Client: The target is a DUF4178 domain-containing protein from unclassified Gemmatimonadota.

Target sequence: METRKGVEKTDPQWARVRLDANYGLRRGAWYRIVTLTDDQALLEVNRQRVSLPRDSLQIVAAPPQSWSIVPRPRDAKNLAAQWGEKYAVCPGCRNRAQLRQAPQALRCARCDQTFRVAWGEGFVGVG

Starting minibinder: GPPNLPEDFIDYLEFMSLSELEEMLRQVRRGEYISVYKIPNFYEDLEVLLEEMIAEARRAERAA

This is the structural model for those sequences.
């Protein structure tokens, strides 16, 4: 359904924390932006509103439609070893999932939606 | 009742190493950790959770 007529400057935006930023948000998760300024973004996180520096975020203007691929930290002992070196985070509900056998699309067990896994894209951010 | 810490914050902690958890606990105890979350009892709940997670991680390390 296409309803793009006119200018919609207030269209919703979404943010994902860059891998090198440590603000206590779920790595790989997309959050709705409530307010965006030149240097800060106010995000909705689990019914809380938190403010982060804009340069710590990747920001997109369309609802995310691909699983984020997140590298497992090498020395993390809290996640079962069978998850391997990478896992996925749902763009709709932020649930984590295993990436067994490199699927091209994956159904989220939590929200029951199916999204692509963009193996060639990874995170957009600084290295 | 369950902790009032946000689910996504708990998820963030679950992927930290033992040494990172220990450093965060040290910072919390010194009043040096500044959270972006502004919720009641955040630091008290965080301290308890970190102690539990560190104890569990040390047990897992000994079992390996």
């Amino acid at each position: 359904m296409e309803t793009r007529k006119g200018v919609e400057k207030t269209d919703p935006q979404w943010a994902r924390v860059r891998l090198d930023a440590n603000y206590g948000l779920r790595r790989g998760a997309w959050y709705r932006i409530v307010t965006l300024t030149d240097d800060q973004a106010l995000l909705e996180v689990n019914r809380q509103r938190v403010s982060l520096p804009r340069d710590s975020l990747q920001i997109v203007a369309a609802p995310p439609q691909s699983w984020s691929i997140v590298p497992r930290p090498r020395d993390a002992k809290n996640l079962a070893a069978q998850w391997g070196e990478k896992y996925a985070v749902c763009p709709g509900c932020r649930n984590r999932a295993q990436l067994r056998q490199a699927p091209q699309a994956l159904r989220c067990a939590r929200c029951d939606q199916t999204f692509r896994v963009a193996w060639g894209e990874g995170f957009v951010g600084v290295g | 009742g369950p902790p009032n810490l946000p689910e996504d914050f708990i998820d963030y902690l679950e992927f930290m190493s033992l040494s990172e958890l220990e450093e965060m606990l040290r910072q919390v105890r010194r009043g040096e950790y500044i959270s972006v979350y502004k919720i009641p009892n955040f630091y008290e709940d965080l301290e308890v959770l970190l102690e539990e997670m560190i104890a569990e991680a040390r047990r897992a390390e000994r079992a390996a």

Consultant: All structures and binding effects here are computed rather than measured, and they may be mistaken.

Client: Take E7N with A57I. The binder's E7, in helix 1, forms salt bridges with the target's R26 and R110 and a backbone hydrogen bond with N46. A57, in helix 3, has no steady contact. Does this improve or worsen binding?

Consultant: It is predicted to worsen it. N7 only grazes the target's N46, and the binder's D8 also loses its salt bridge to R26, although I57 gains contact with N78. Removing a negative charge beside arginines is the likely cost. The starting design remains the baseline.

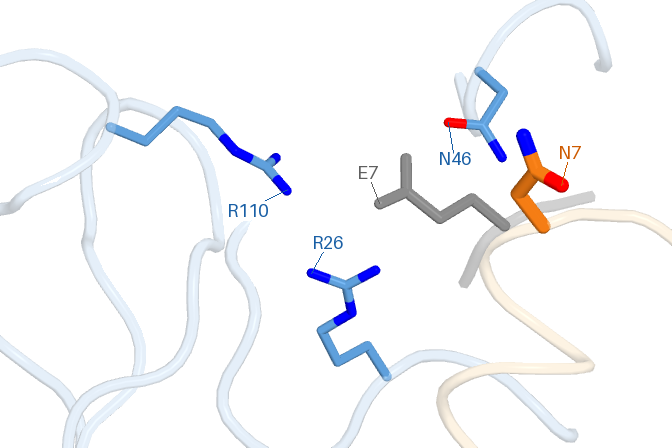
E7N beside the target's R26, N46 and R110, with the old side chain gray, the new one orange and target residues blue. These views use one predicted model apiece and draw its polar contacts as dashes; a bond that most other predictions lack is treated as absent in the text.

Client: Now E7L, F9L and V36L. Besides E7, these replace F9, which rests on the target's G24, and the loop residue V36, which lies against the target's Y23 and V50. Where does this design land relative to the baseline?

Consultant: Far below it in the predictions, with no reliable bound structure. Leucine cannot make E7's salt bridges, but either of the other substitutions could contribute.

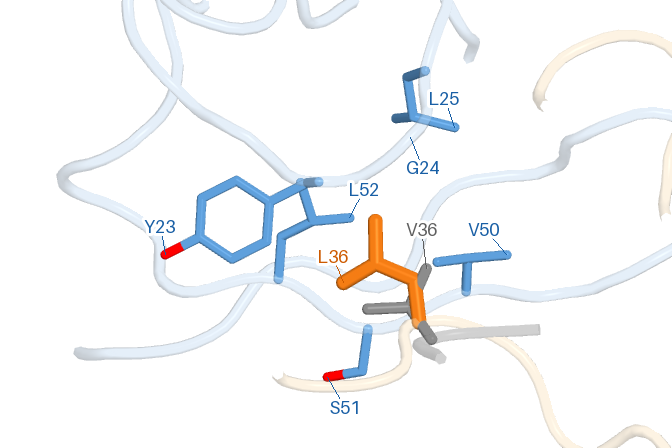
V36L with the target's Y23, G24, L25, V50 and L52.

Client: Next are V36I and Y37V, in the same binder loop. Y37 hydrogen-bonds to the backbone of the target's G24 and lies against G24, V45 and V50. Do they bring stronger binding?

Consultant: No, predicted binding weakens sharply, and the binder finds no convincing placement. Valine lacks tyrosine's reach and hydroxyl group, which may explain the loss, though V36I could share the blame.

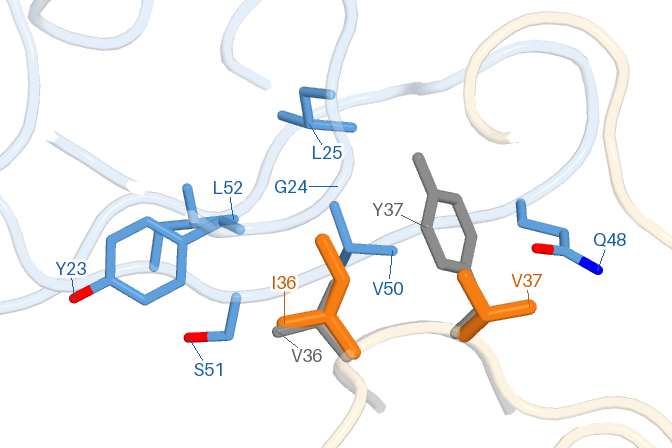
V36I and Y37V near the target's Y23, G24, Q48 and V50.

Client: Consider E7D, D8W and A57N. D8, in the binder's helix 1, forms salt bridges with the target's R26 and R94 and hydrogen bonds with Y31 and N46. Is this combination an improvement or a liability?

Consultant: A severe liability, as modelled, leaving no trustworthy complex. Tryptophan puts a bulky, uncharged ring where a small carboxylate served a polar network. That seems the likeliest cause, though it isn't tested alone.

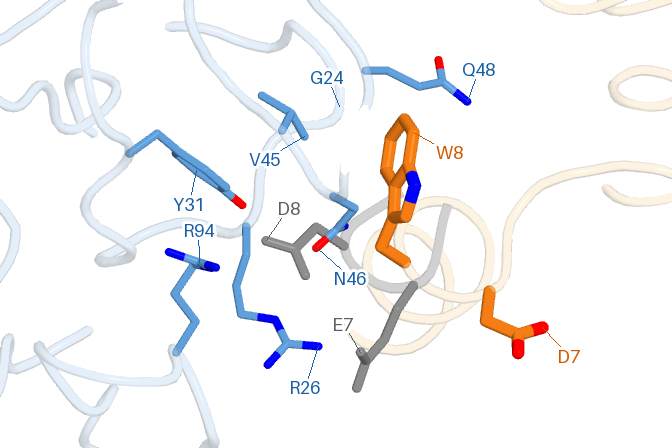
D8W and E7D among the target's R26, Y31, N46 and R94.

Client: Would E7L with S17N outcompete the baseline? E7 pairs with the target's arginines, and S17, in the loop after helix 1, touches the target's D75.

Consultant: No, it would be expected to lose badly, and its position on the target is uncertain. Both designs containing E7L fare poorly, which suggests the charge matters and leaves the effect of S17N unclear.

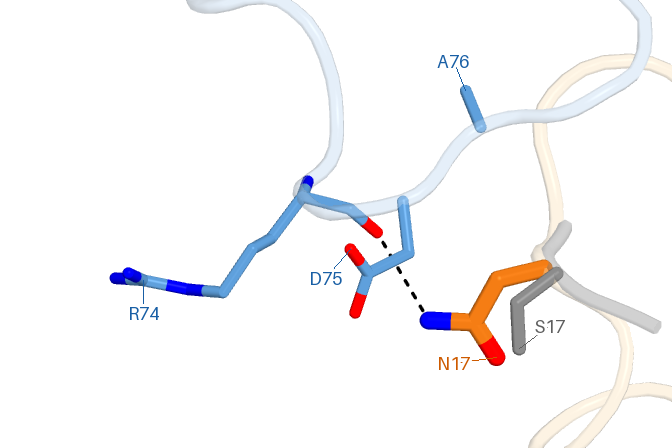
S17N beside the target's R74, D75 and A76.

Client: What about L13E and I39T? The binder's L13, in helix 1, makes no lasting target contact, while the loop residue I39 leans on the target's Q48. Does binding get better or worse?

Consultant: Much worse, by prediction, with no dependable binding mode. Threonine offers Q48 less nonpolar surface. L13 may also support the binder's own fold, which a charge could disturb, but the contacts don't settle this.

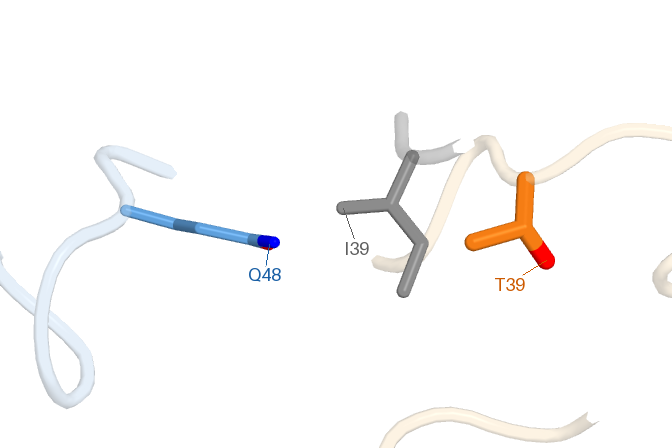
I39T next to the target's Q48.

Client: Now D8A, E14S and F15L, all in helix 1. D8 holds the polar network, E14 forms a salt bridge with the target's R96, and F15 sits against P73, L79, Y87 and R96. Where does this design fall?

Consultant: Far below the baseline, with no credible complex predicted. It removes acidic side chains from an arginine-rich surface, a plausible cause that obscures whatever F15L does.

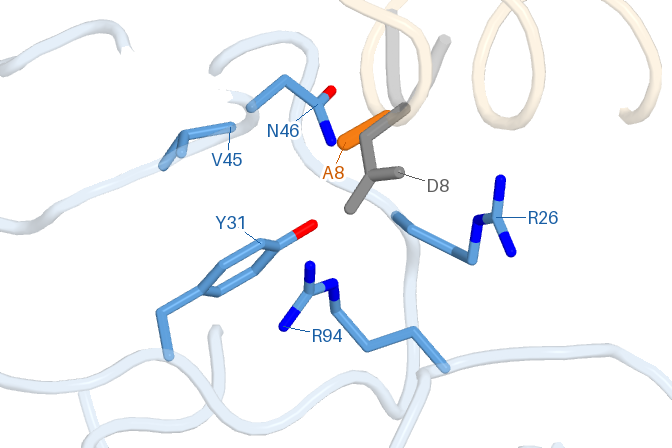
D8A, with the variant laid onto the earlier design's pose, near the target's R26, Y31, N46 and R94.

Client: Do D8Q and V36L strengthen binding? Again, D8 engages the target's R26, Y31, N46 and R94, and V36 meets Y23 and V50.

Consultant: No, computed binding is far weaker, and no bound arrangement is convincing. Glutamine can still hydrogen-bond, but it is longer and neutral, so polarity alone may not suffice at binder position 8. V36L could also play a part.

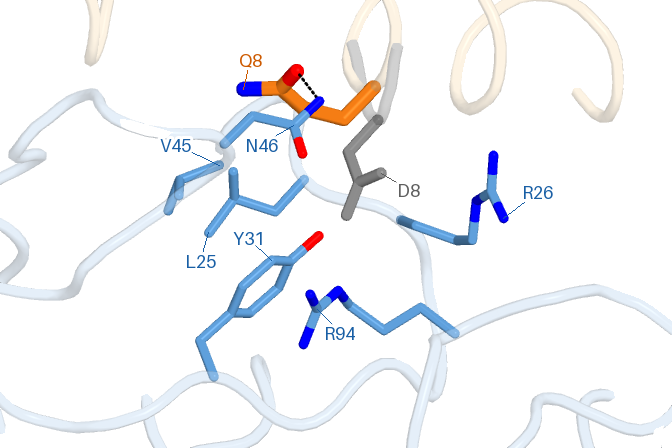
D8Q with the target's R26, Y31, N46 and R94.

Client: Take F15E with A57G. The binder's F15 ring lies against the target's P73, L79, Y87 and R96, and A57 has no regular partner. Is this a gain or a liability?

Consultant: A large predicted gain. E15 stays against the target's P73 and Y87, forms salt bridges with R27 and R96, and hydrogen-bonds to Y87. G57 just brushes the target's K77 and N78, while the binder's M53 gains packing and a backbone hydrogen bond with N78.

Glutamate probably suits this site because it satisfies charged and polar groups that a phenyl ring can only sit beside. Glycine may also let helix 3 settle closer, so the credit can't be divided. Both substitutions enter the new baseline.

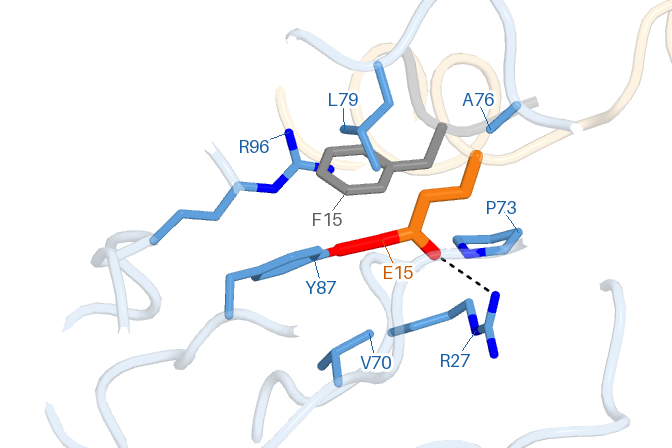
F15E surrounded by the target's R27, P73, L79, Y87 and R96.

Client: Would V36L, E56P and G57F outcompete that baseline? The binder's V36 now touches the target's Y23, V50 and L52. In helix 3, E56 grazes N78, and G57 grazes K77 and N78.

Consultant: No, this design would be expected to lose. L36 trades the target's Y23 for G24, and the binder's Y37 stops packing against G24. F57 reaches K77, but P56 has no steady contact, and M53 loses its hydrogen bond to N78. Proline may distort helix 3, and leucine may crowd Y37. Since a complex is still modelled, V36L need not abolish binding by itself.

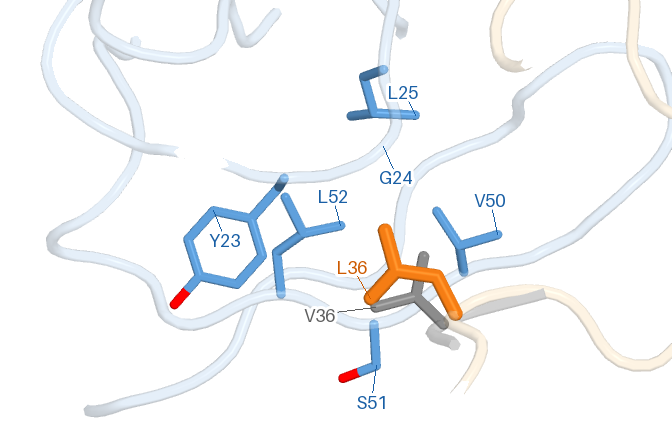
V36L against the target's Y23, G24, V50 and L52.

Client: Next come D11I, M16F and M53K. The binder's D11, in helix 1, forms salt bridges with the target's R26 and R96. The loop residue M16 skims D75, A76 and K77, and M53 holds N78. Do these improve or worsen binding?

Consultant: They worsen it greatly in the prediction. I11 still touches both arginines but cannot pair with their charges. F16 gains a backbone hydrogen bond to the target's N78, while K53 hardly reaches it, and the binder's P6 and D8 lose contacts with N46. The missing salt bridges probably matter, and lysine may be unwelcome near the target's K77.

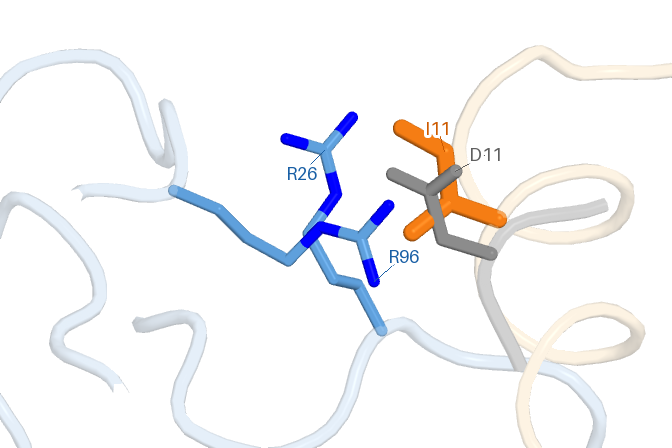
D11I with the target's R26 and R96.

Client: Where do P6I and D8K land against the baseline? P6, just before helix 1, rests on the target's N46, and D8 engages R26, Y31, V45 and N46.

Consultant: Far below it, with no reliable placement predicted. Lysine would bring a positive charge up to the target's R26, where repulsion is likely. The effect of replacing proline can't be separated out.

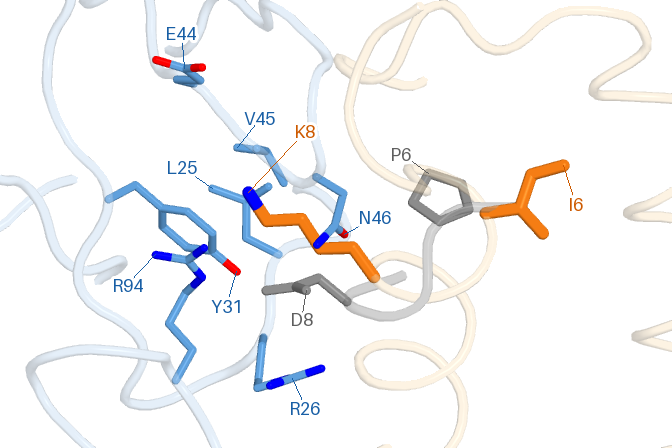
D8K and P6I, with the variant laid onto the earlier design's pose, near the target's R26, Y31, V45 and N46.

Client: Do D8L, F9D and G57P give stronger binding? They replace the binder's aspartate at the target's R26, its ring on G24, and its glycine near K77 and N78.

Consultant: No, modelled binding drops steeply, and the complex is unresolved. An acid at binder position 9 apparently cannot stand in for D8, though losing the ring or putting proline in helix 3 may also hurt. Every D8 replacement so far fares very poorly, always alongside other substitutions.

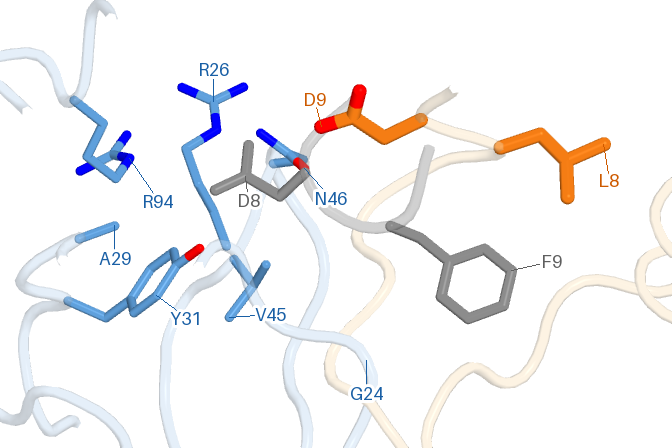
D8L and F9D, with the variant laid onto the earlier design's pose, near the target's G24, R26, Y31 and N46.

Client: Consider Y12N, M53L and E56A. The binder's Y12, in helix 1, lies on the target's N22, G24 and L25. M53 packs against N78 with a backbone hydrogen bond, and E56 grazes it. Are they an improvement or a liability?

Consultant: An improvement, according to the predictions. N12 keeps the packing on the target's G24 and L25 and adds hydrogen bonds to N22 and the L25 backbone. L53 and A56 contact N78 much as their predecessors do. The binder's E14 gains a backbone-to-backbone hydrogen bond with L79, which E15 now touches too, while P6 leaves N46.

A small amide plausibly matches this target loop's polar groups better than a large ring, although no design isolates it. All three substitutions carry into the baseline.

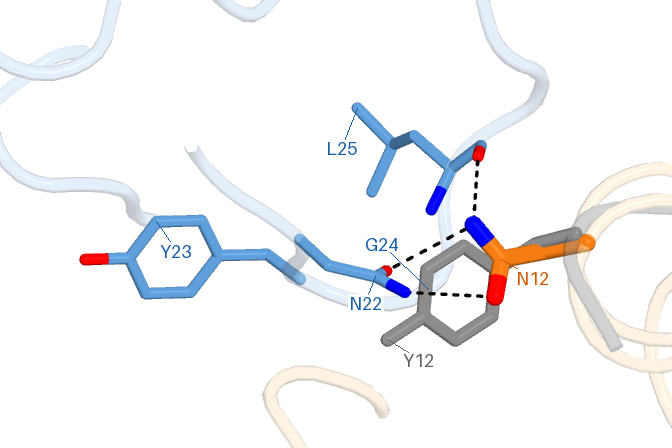
Y12N beside the target's N22, Y23, G24 and L25.

Client: Would E7D, E14R and G57D outcompete this baseline? The binder's E7 forms a salt bridge with the target's R26. E14 forms one with R96 and also meets N78 and L79, while G57 skims K77 and N78.

Consultant: No, the baseline would be expected to win. D7 scarcely reaches R26, suggesting that length matters as well as charge. R14 keeps the N78 and L79 contacts but loses the salt bridge, and probably repels R96. D57 touches the target's K77, but the binder's L18 and E61 lose hold of it.

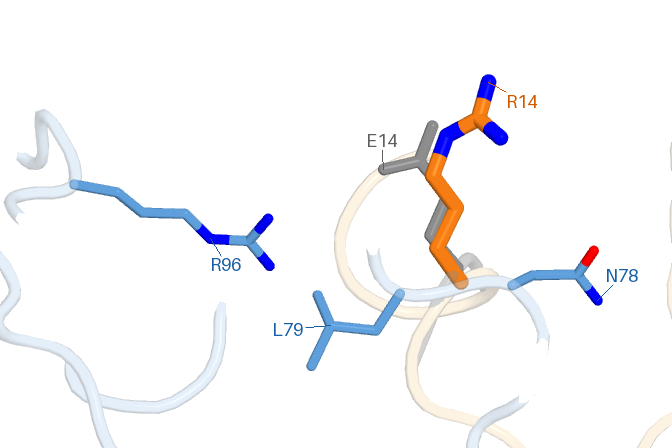
E14R near the target's N78, L79 and R96.

Client: Now E7Q, F9H and K38R. The binder's E7 pairs with the target's R26, F9 rests on G24, and the loop residue K38 brushes Q48. Is binding improved or worsened?

Consultant: Markedly worsened, as computed. Q7 only grazes R26, and the binder's D8 loses its salt bridge there too. H9 stays on G24 and adds a backbone hydrogen bond, while R38 has no steady contact. As with E7N, neutralizing position 7 may loosen the neighbouring interactions with R26.

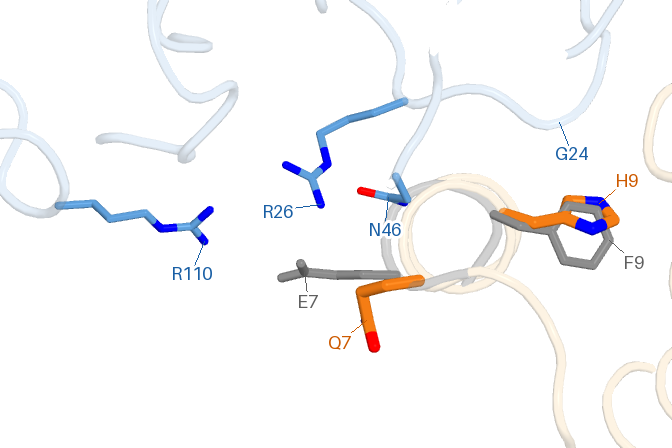
E7Q and F9H with the target's G24, R26, N46 and R110.

Client: Where does M16N with D45N land? The binder's M16 lightly touches the target's N22, D75, A76 and K77, and D45, in helix 3, has no steady contact.

Consultant: On par in the predictions, so the baseline stays. N16 makes the same glancing contacts, and N45 stays clear of the target. The binder's Y37 trades Q48 for L25, and E14 loses its backbone bond to L79, with no evident net effect. Both substituted positions seem peripheral.

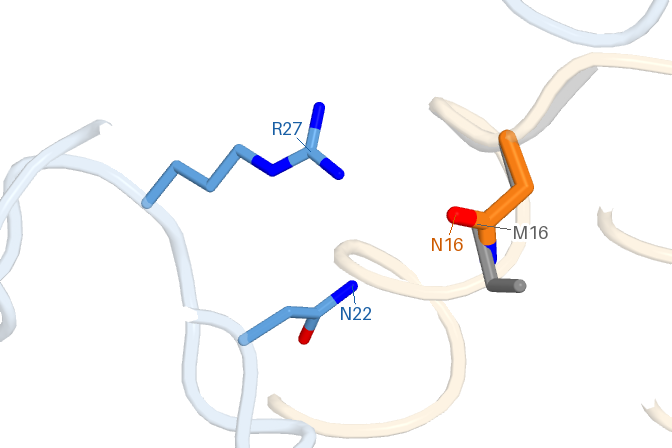
M16N near the target's N22 and R27.

Client: Which design is best overall?

Consultant: The one carrying Y12N, F15E, M53L, E56A and A57G. It is predicted to bind far better than the starting design, with a confidently modelled interface.

Final sequence: GPPNLPEDFIDNLEEMSLSELEEMLRQVRRGEYISVYKIPNFYEDLEVLLEELIAAGRRAERAA

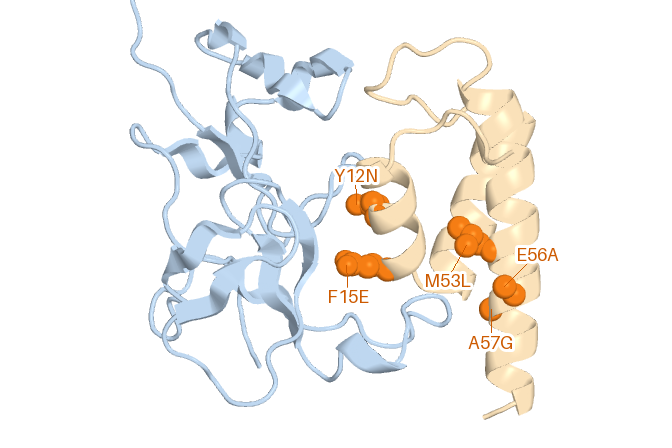
The whole final complex, with the target pale blue, the binder pale orange and side chains that differ from the start shown as orange spheres.

Client: What does this target want from a binder?

Consultant: The predictions favor an acidic face on helix 1, set against the target's arginines. The binder's E7 reaches R26, D8 joins R26, Y31 and N46, D11 spans R26 and R96, E14 pairs with R96, and E15 engages R27, R96 and Y87. At binder position 12, they favor a small amide that hydrogen-bonds to the target's N22 and L25.

Beside that face, they favor keeping the binder's F9 on G24, V36 on Y23, V50 and L52, Y37 on G24, V45 and V50, and I39 on Q48. In helix 3, a nonpolar residue at 53 and small ones at 56 and 57 suit the target's K77 and N78.

They disfavor neutralizing or reversing those acids, shortening E7, replacing Y37 with valine, and putting proline in helix 3. Because the substitutions all come in groups, each preference for a single position remains an inference.